# Editing a nanobody against a Klebsiella FimD/PapC domain

A site built largely from β-strands poses a mixed chemical problem: a binder must cover exposed hydrophobic side chains while compensating nearby charges and backbone groups for the water they lose. Here that site belonged to a FimD/PapC C-terminal domain-containing protein from Klebsiella, and the binder was a nanobody.

Target sequence: MKISYQARQGYPLLITVTGAAHPLPFGTEVHDASGRTVGYVGQGGQIYARVEQVRGVLTVRAGEQSCRLAYVLSNGQAETLEQLSLRCE

Starting nanobody: EVKLVESGGGLVQPGGSLRLSCAASGSTFPLDYMGWYRQTPGKQRDLVADITVGGSTFYGDSVKGRFTISRDNTKNTVYLQMNSLKPEDTAVYYCYGARVNRPLYWGQGTQVTVSS

Here is the predicted structure of the unmutated complex.
Amino acid sequence: MKISYQARQGYPLLITVTGAAHPLPFGTEVHDASGRTVGYVGQGGQIYARVEQVRGVLTVRAGEQSCRLAYVLSNGQAETLEQLSLRCE
Amino acid sequence: EVKLVESGGGLVQPGGSLRLSCAASGSTFPLDYMGWYRQTPGKQRDLVADITVGGSTFYGDSVKGRFTISRDNTKNTVYLQMNSLKPEDTAVYYCYGARVNRPLYWGQGTQVTVSS
Repeated sequence: MKISYQARQGYPLLITVTGAAHPLPFGTEVHDASGRTVGYVGQGGQIYARVEQVRGVLTVRAGEQSCRLAYVLSNGQAETLEQLSLRCE
Repeated sequence: EVKLVESGGGLVQPGGSLRLSCAASGSTFPLDYMGWYRQTPGKQRDLVADITVGGSTFYGDSVKGRFTISRDNTKNTVYLQMNSLKPEDTAVYYCYGARVNRPLYWGQGTQVTVSS
């Protein structure tokens, strides 16, 4: 019997953000399209998140700076911690 | 390369507590994520909790408020404090770890049984 490699409650991700005017503050919440918190900004401005969909949009709000991060997972089914580089829009 | 070894499982009465530990060997750097999944027979593994190298935590909805995850990066070890245990928490608990661009690492699992 095949055990699902996509365990419930999603795929862990590491996201490098490009195009932000300033590094995102450590600890800032990252939300999915429904507004649920799915991650946090780590040291150095990268994002640690867990997503349930293989594509979507994440939002990070830090004061007046706001980032929309559109993602598509390429290897989520291979049970690999996927590192993405996404532009802050 | 990375090996995960769980300990701390067992049999406990409803309302009791257990503390799980999982140590990672074979890595000179802290893992990006460490945590726990659980599985009952015939079901998929469910996230229980994990914690990033920076200390941010994620919990499954059914365990929020009852379980606390923590880690010691100098020992490459993650801990799960399980309080107010219910029969529904009965499962095999698997430690997991993740490092960027590597397959997820899994422990062998430890049985937790909550029964009167």

Numbering was sequential along each chain, without an antibody scheme. All structures, and all gains, losses and neutral effects, were computed estimates rather than measurements. Each mutant was built on the running best and compared with it, and only improvements were carried forward.

## P103G

P103G was predicted to weaken binding. This CDR3 proline had only grazed target E79 and T80, and the mutant could not be placed reliably. Proline restricts the backbone whereas glycine frees it, so the cost may have lain in loop shape.

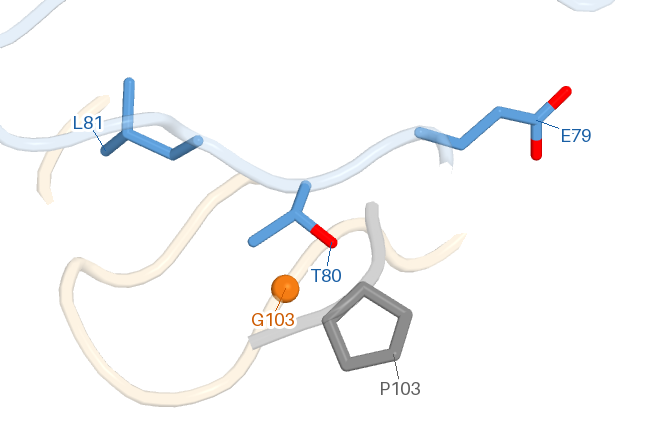
P103G laid onto the earlier pose, with the old side chain gray, the new residue orange, and target E79, T80 and L81 blue. The close-ups each come from a single predicted structure, whose polar contacts are dashed; the discussion ignores those that don't recur across predictions.

## L104W

Weaker binding was also predicted for L104W. The CDR3 leucine had rested against target E79 and shared a backbone hydrogen bond with it. No dependable complex emerged with tryptophan, whose double ring was perhaps too bulky for that pairing.

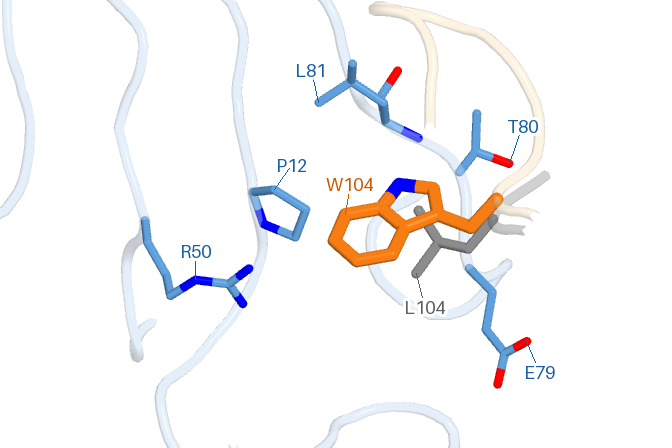
L104W overlaid on the earlier pose, near target P12, E79 and L81.

## F58Y

The CDR2 edit F58Y was predicted to weaken binding. Phenylalanine had covered target V38, G39 and Y40. An added hydroxyl may have been costly to bury there, although the mutant's placement was too uncertain to tell.

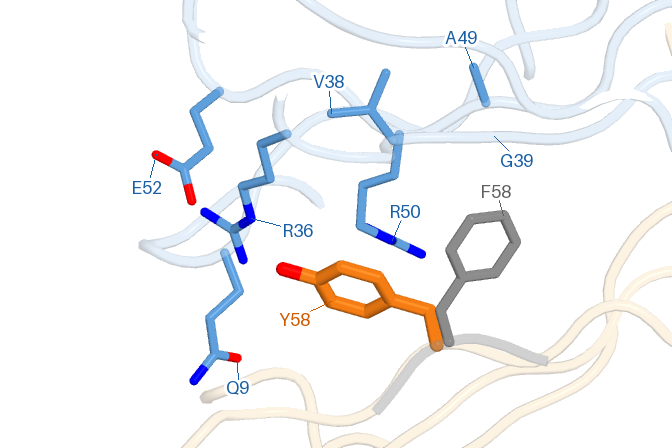
F58Y beside target V38, G39 and R50.

## P103Y

P103Y weakened predicted binding. No reliable contacts replaced the proline's marginal ones with target E79 and T80. With both a small and a large replacement disfavored, proline's backbone constraint seemed more important than its size.

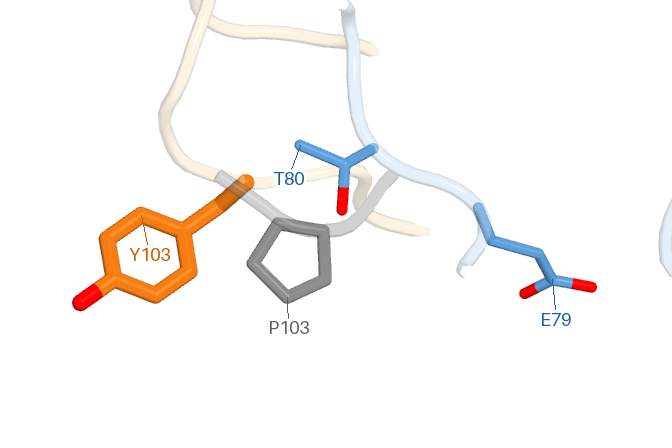
P103Y overlaid on the earlier pose, near target E79 and T80.

## D32M

Binding was predicted to weaken with D32M. The CDR1 aspartate had lain against target Y48 and L81, seemingly suitable neighbors for hydrophobic methionine. Yet the mutant found no convincing orientation, a result the contacts did not explain.

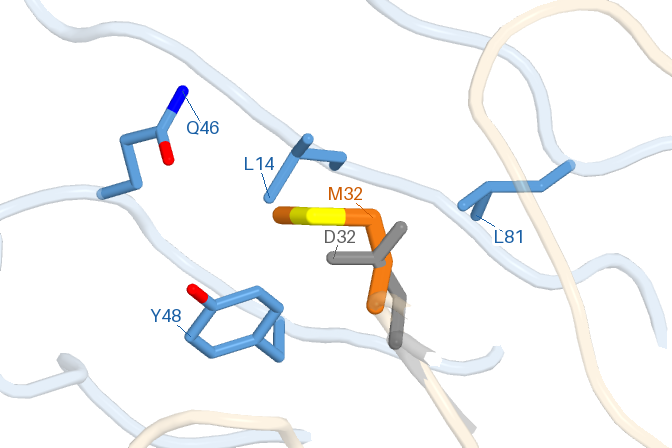
D32M near target L14, Y48 and L81.

## T57W

T57W was predicted to weaken binding. The CDR2 threonine had merely brushed target Y40, and tryptophan's contacts could not be established. Exchanging a small β-branched residue for a large ring may have disturbed the neighboring binder F58.

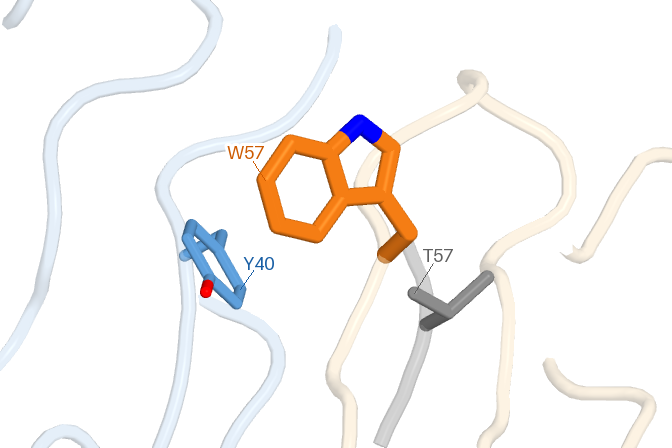
T57W beside target Y40.

## R99Y

For R99Y, the prediction was weaker binding. The CDR3 arginine had scarcely reached target L81, and the mutant's arrangement was unresolved, leaving the cause unclear.

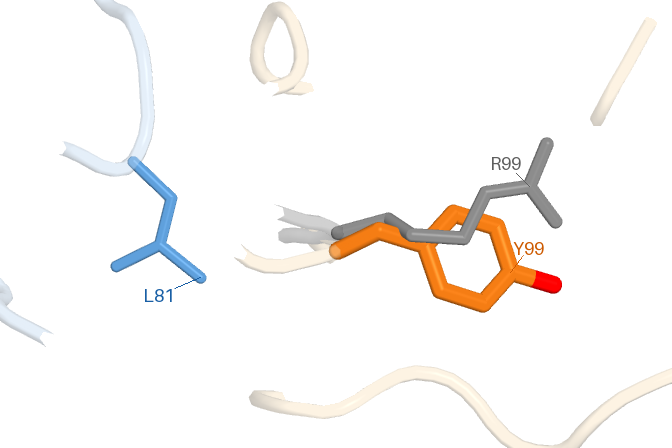
R99Y overlaid on the earlier pose, near target L81.

## Y33W+P103K+L104F

Together, Y33W+P103K+L104F were predicted to weaken binding. Binder Y33 had contacted target P12, Y48 and L81 and hydrogen-bonded to the backbone of L13 and A49, while binder P103 and L104 lay by target E79. Without a trustworthy complex, the effects of enlarging two side chains and removing the proline could not be separated.

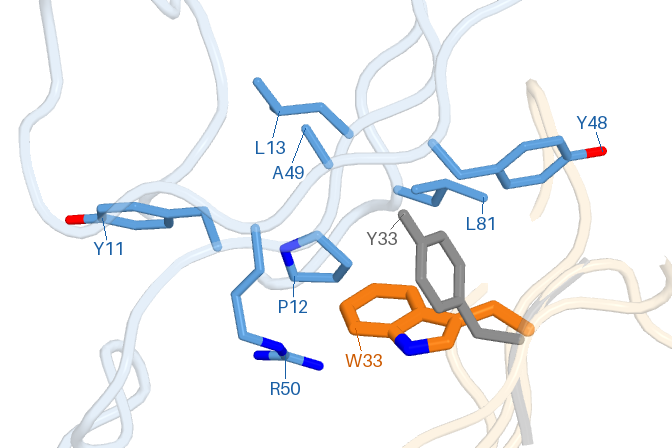
Y33W overlaid on the earlier pose, near target P12, Y48 and L81.

## Y96L

Y96L was predicted to weaken binding. This tyrosine at the base of CDR3 had hydrogen-bonded to target R50. The mutant could not be positioned with confidence, but leucine's side chain cannot make that bond, a plausible reason for the loss.

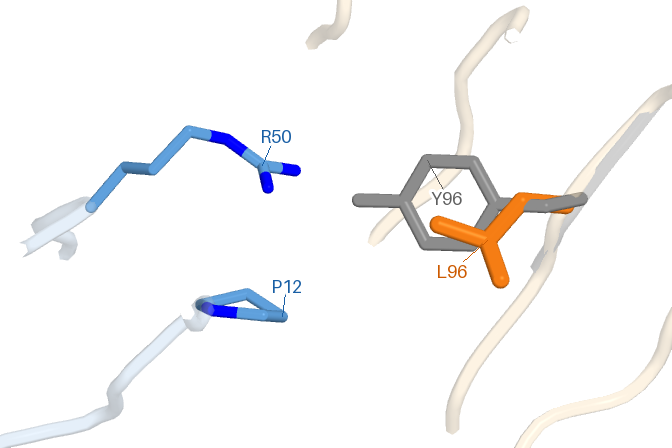
Y96L overlaid on the earlier pose, near target P12 and R50.

## F29S

Predicted binding weakened with F29S, so the starting nanobody remained the running best. The CDR1 phenylalanine had no persistent target contact, and the mutant had no clear binding mode. Any effect was presumably indirect.

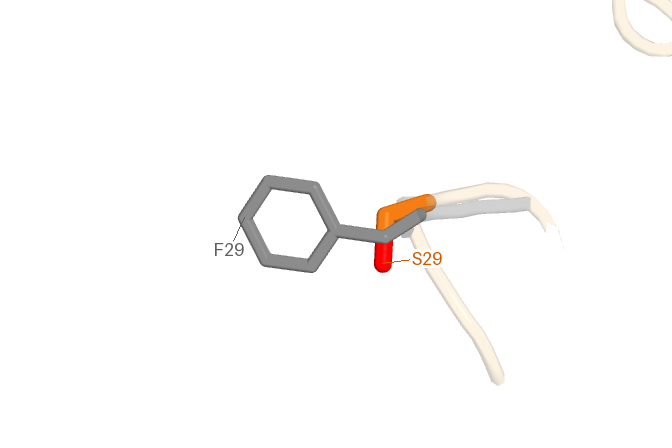
F29S overlaid on the earlier pose, with no target residue close enough to draw.

## Y33L

Y33L was predicted to strengthen binding and became the running best. In CDR1, leucine kept the contacts with target Y48 and L81 but gave up target P12 and both hydrogen bonds to the backbone.

The nanobody also shifted. Its Q44 reached target R8, and its D50 gained packing and a hydrogen bond with target Y48, while binder D32, S56 and F58 lost contact with target L81, Y40 and G39, respectively. A smaller hydrophobic residue may have permitted a better overall fit, worth more than the bonds surrendered.

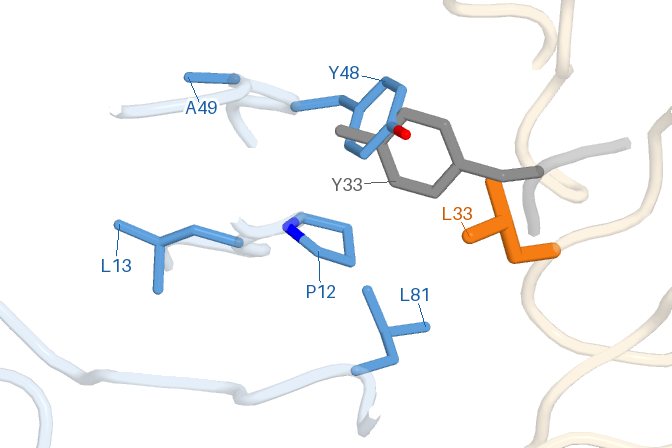
Y33L among target P12, Y48 and L81.

## L104F

On this background, L104F was predicted to strengthen binding and was kept. Leucine had by then retained only packing against target E79. Phenylalanine touched target P12, E79, T80 and L81 and restored the backbone hydrogen bond to E79. Binder N101 gained a bond to the backbone of target Q83 and binder W106 met target E79, although binder Y37 lost its bond to target R50.

A single flat ring apparently filled this patch well, whereas the larger tryptophan had been disfavored in the starting design. The earlier loss with Y33W+P103K+L104F could have reflected the companion edits or the absence of Y33L.

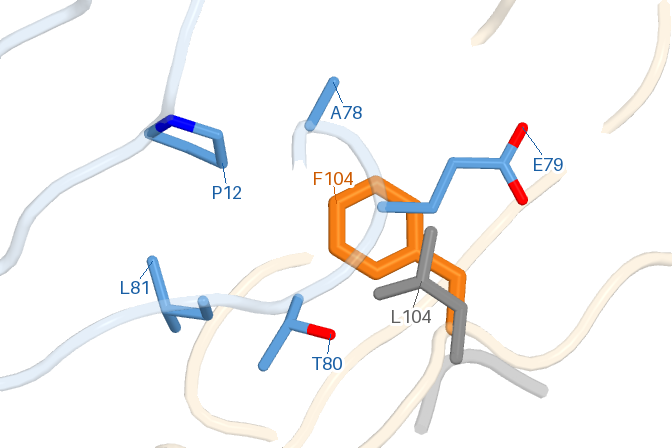
L104F among target P12, E79, T80 and L81.

## V53I

V53I left predicted binding essentially unchanged and was not retained. In the shifted complex, neither residue at this CDR2 position held a lasting target contact, so the extra carbon probably had nothing to cover. Elsewhere, binder F104 lost touch with target P12.

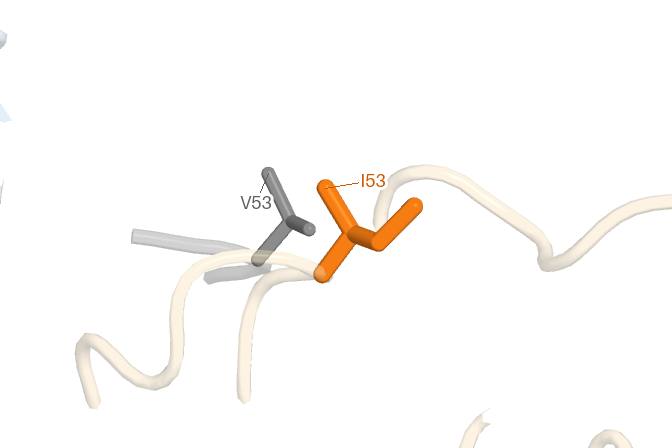
V53I, with no target residue close enough to draw.

## F29S+S56N+V100I

The combination F29S+S56N+V100I was predicted to strengthen binding, and all three edits entered the running best. Binder position 29 still made no consistent contact. Binder N56 stayed against target Y48 but hydrogen-bonded to the backbone of target Y40, where serine had used G42. Binder I100 kept target Q83 and exchanged L81 for L14, and binder Y37 regained its bond to target R50.

The longer reach of asparagine and isoleucine may have helped, but no edit could be credited individually. F29S, unfavorable alone in the starting design, might simply have been tolerated.

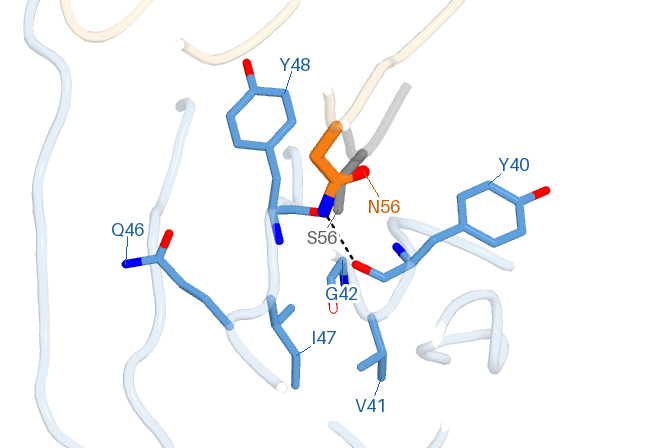
S56N near target Y40, G42 and Y48.

## T52Y+A98V+I100L

T52Y+A98V+I100L was predicted to weaken binding greatly. Binder T52 had rested on target Y48, binder A98 had skimmed target L81, and binder I100 had met target L14 and Q83. No credible complex remained. Crowding by the two enlarged residues was plausible, though the altered branching at position 100 could also have contributed.

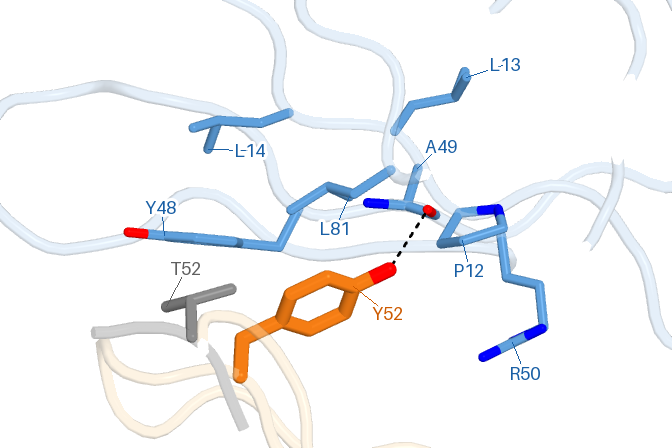
T52Y near target L14, Y48 and L81.

## F58D+I100E+R102T

Predicted binding weakened sharply with F58D+I100E+R102T. Binder F58 had covered target V38, Y48 and R50, binder I100 had contacted target L14 and Q83, and binder R102 had lightly touched target E79, T80 and L81. The mutant's placement was unreliable, but turning two hydrophobic contacts into carboxylates probably made burial costly. Losing the arginine may have added to this.

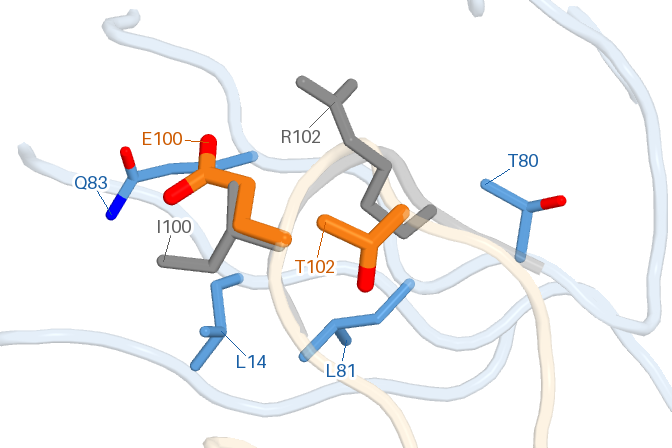
I100E+R102T overlaid on the earlier pose, near target L14, T80, L81 and Q83.

## D50K

The single edit D50K was predicted to weaken binding severely. The CDR2 aspartate had formed a salt bridge with target R50 and both touched and hydrogen-bonded to target Y48. Lysine yielded no well-defined complex, most likely because it replaced attraction to the arginine with repulsion.

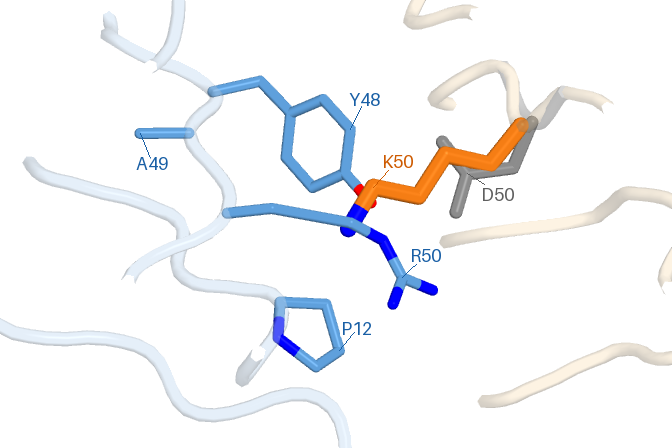
D50K overlaid on the earlier pose, near target Y48 and R50.

## I100H

I100H was predicted to weaken binding. Histidine stayed against target Q83 and added a hydrogen bond to it, but lost target L14. Binder Y37, Q44 and F58 also lost interactions with target R50, Y5 and V38, respectively. The new polar bond apparently could not repay these losses.

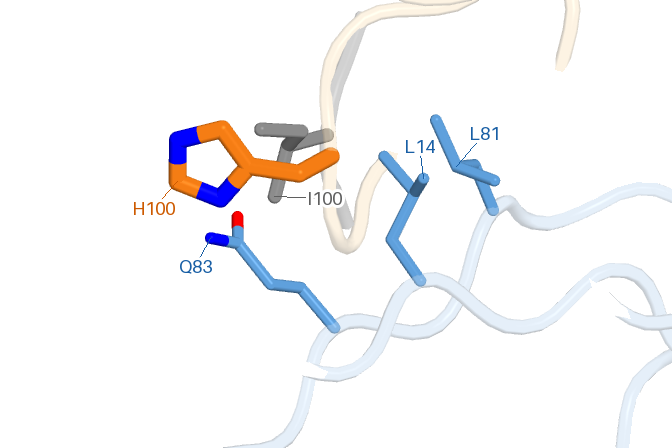
I100H near target L14, L81 and Q83.

## F29S+Y33L+S56N+V100I+L104F

The best design overall carried F29S+Y33L+S56N+V100I+L104F. It was predicted to bind far more strongly than the starting nanobody, although its interface was modelled with only moderate confidence.

Final nanobody: EVKLVESGGGLVQPGGSLRLSCAASGSTSPLDLMGWYRQTPGKQRDLVADITVGGNTFYGDSVKGRFTISRDNTKNTVYLQMNSLKPEDTAVYYCYGARINRPFYWGQGTQVTVSS

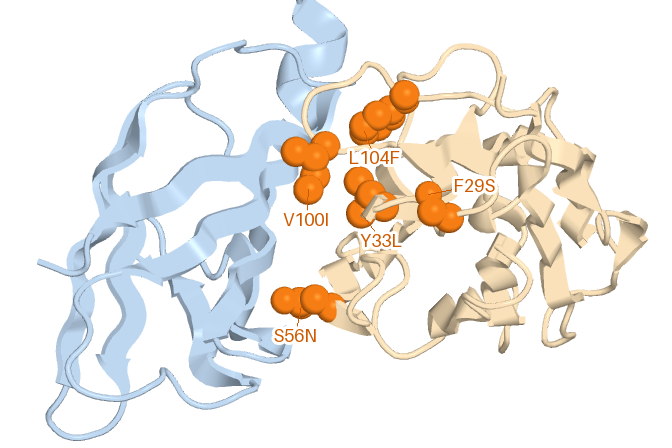
The final complex, with the target pale blue, the binder pale orange and the changed side chains as orange spheres.

The predictions favored a binder that met target R50 with an acidic residue at position 50, supported by hydrogen bonds from binder Y37 and Y96. Around this polar center they favored well-sized hydrophobic side chains: leucine at 33 against target Y48 and L81, phenylalanine at 58 over target V38, and phenylalanine at 104 by target P12, E79 and T80. Isoleucine at 100 reached target L14, and asparagine at 56 bonded to the target backbone, though their advantage over the starting residues was seen only in combination. In CDR3, binder N101 and F104 paired with the backbone of target L81 and E79, perhaps helped by the proline at 103.

The predictions argued against a positive charge at binder position 50, tryptophan at 57 or 104, polar or charged replacements at 58 and 100, and removal of binder Y96 or P103.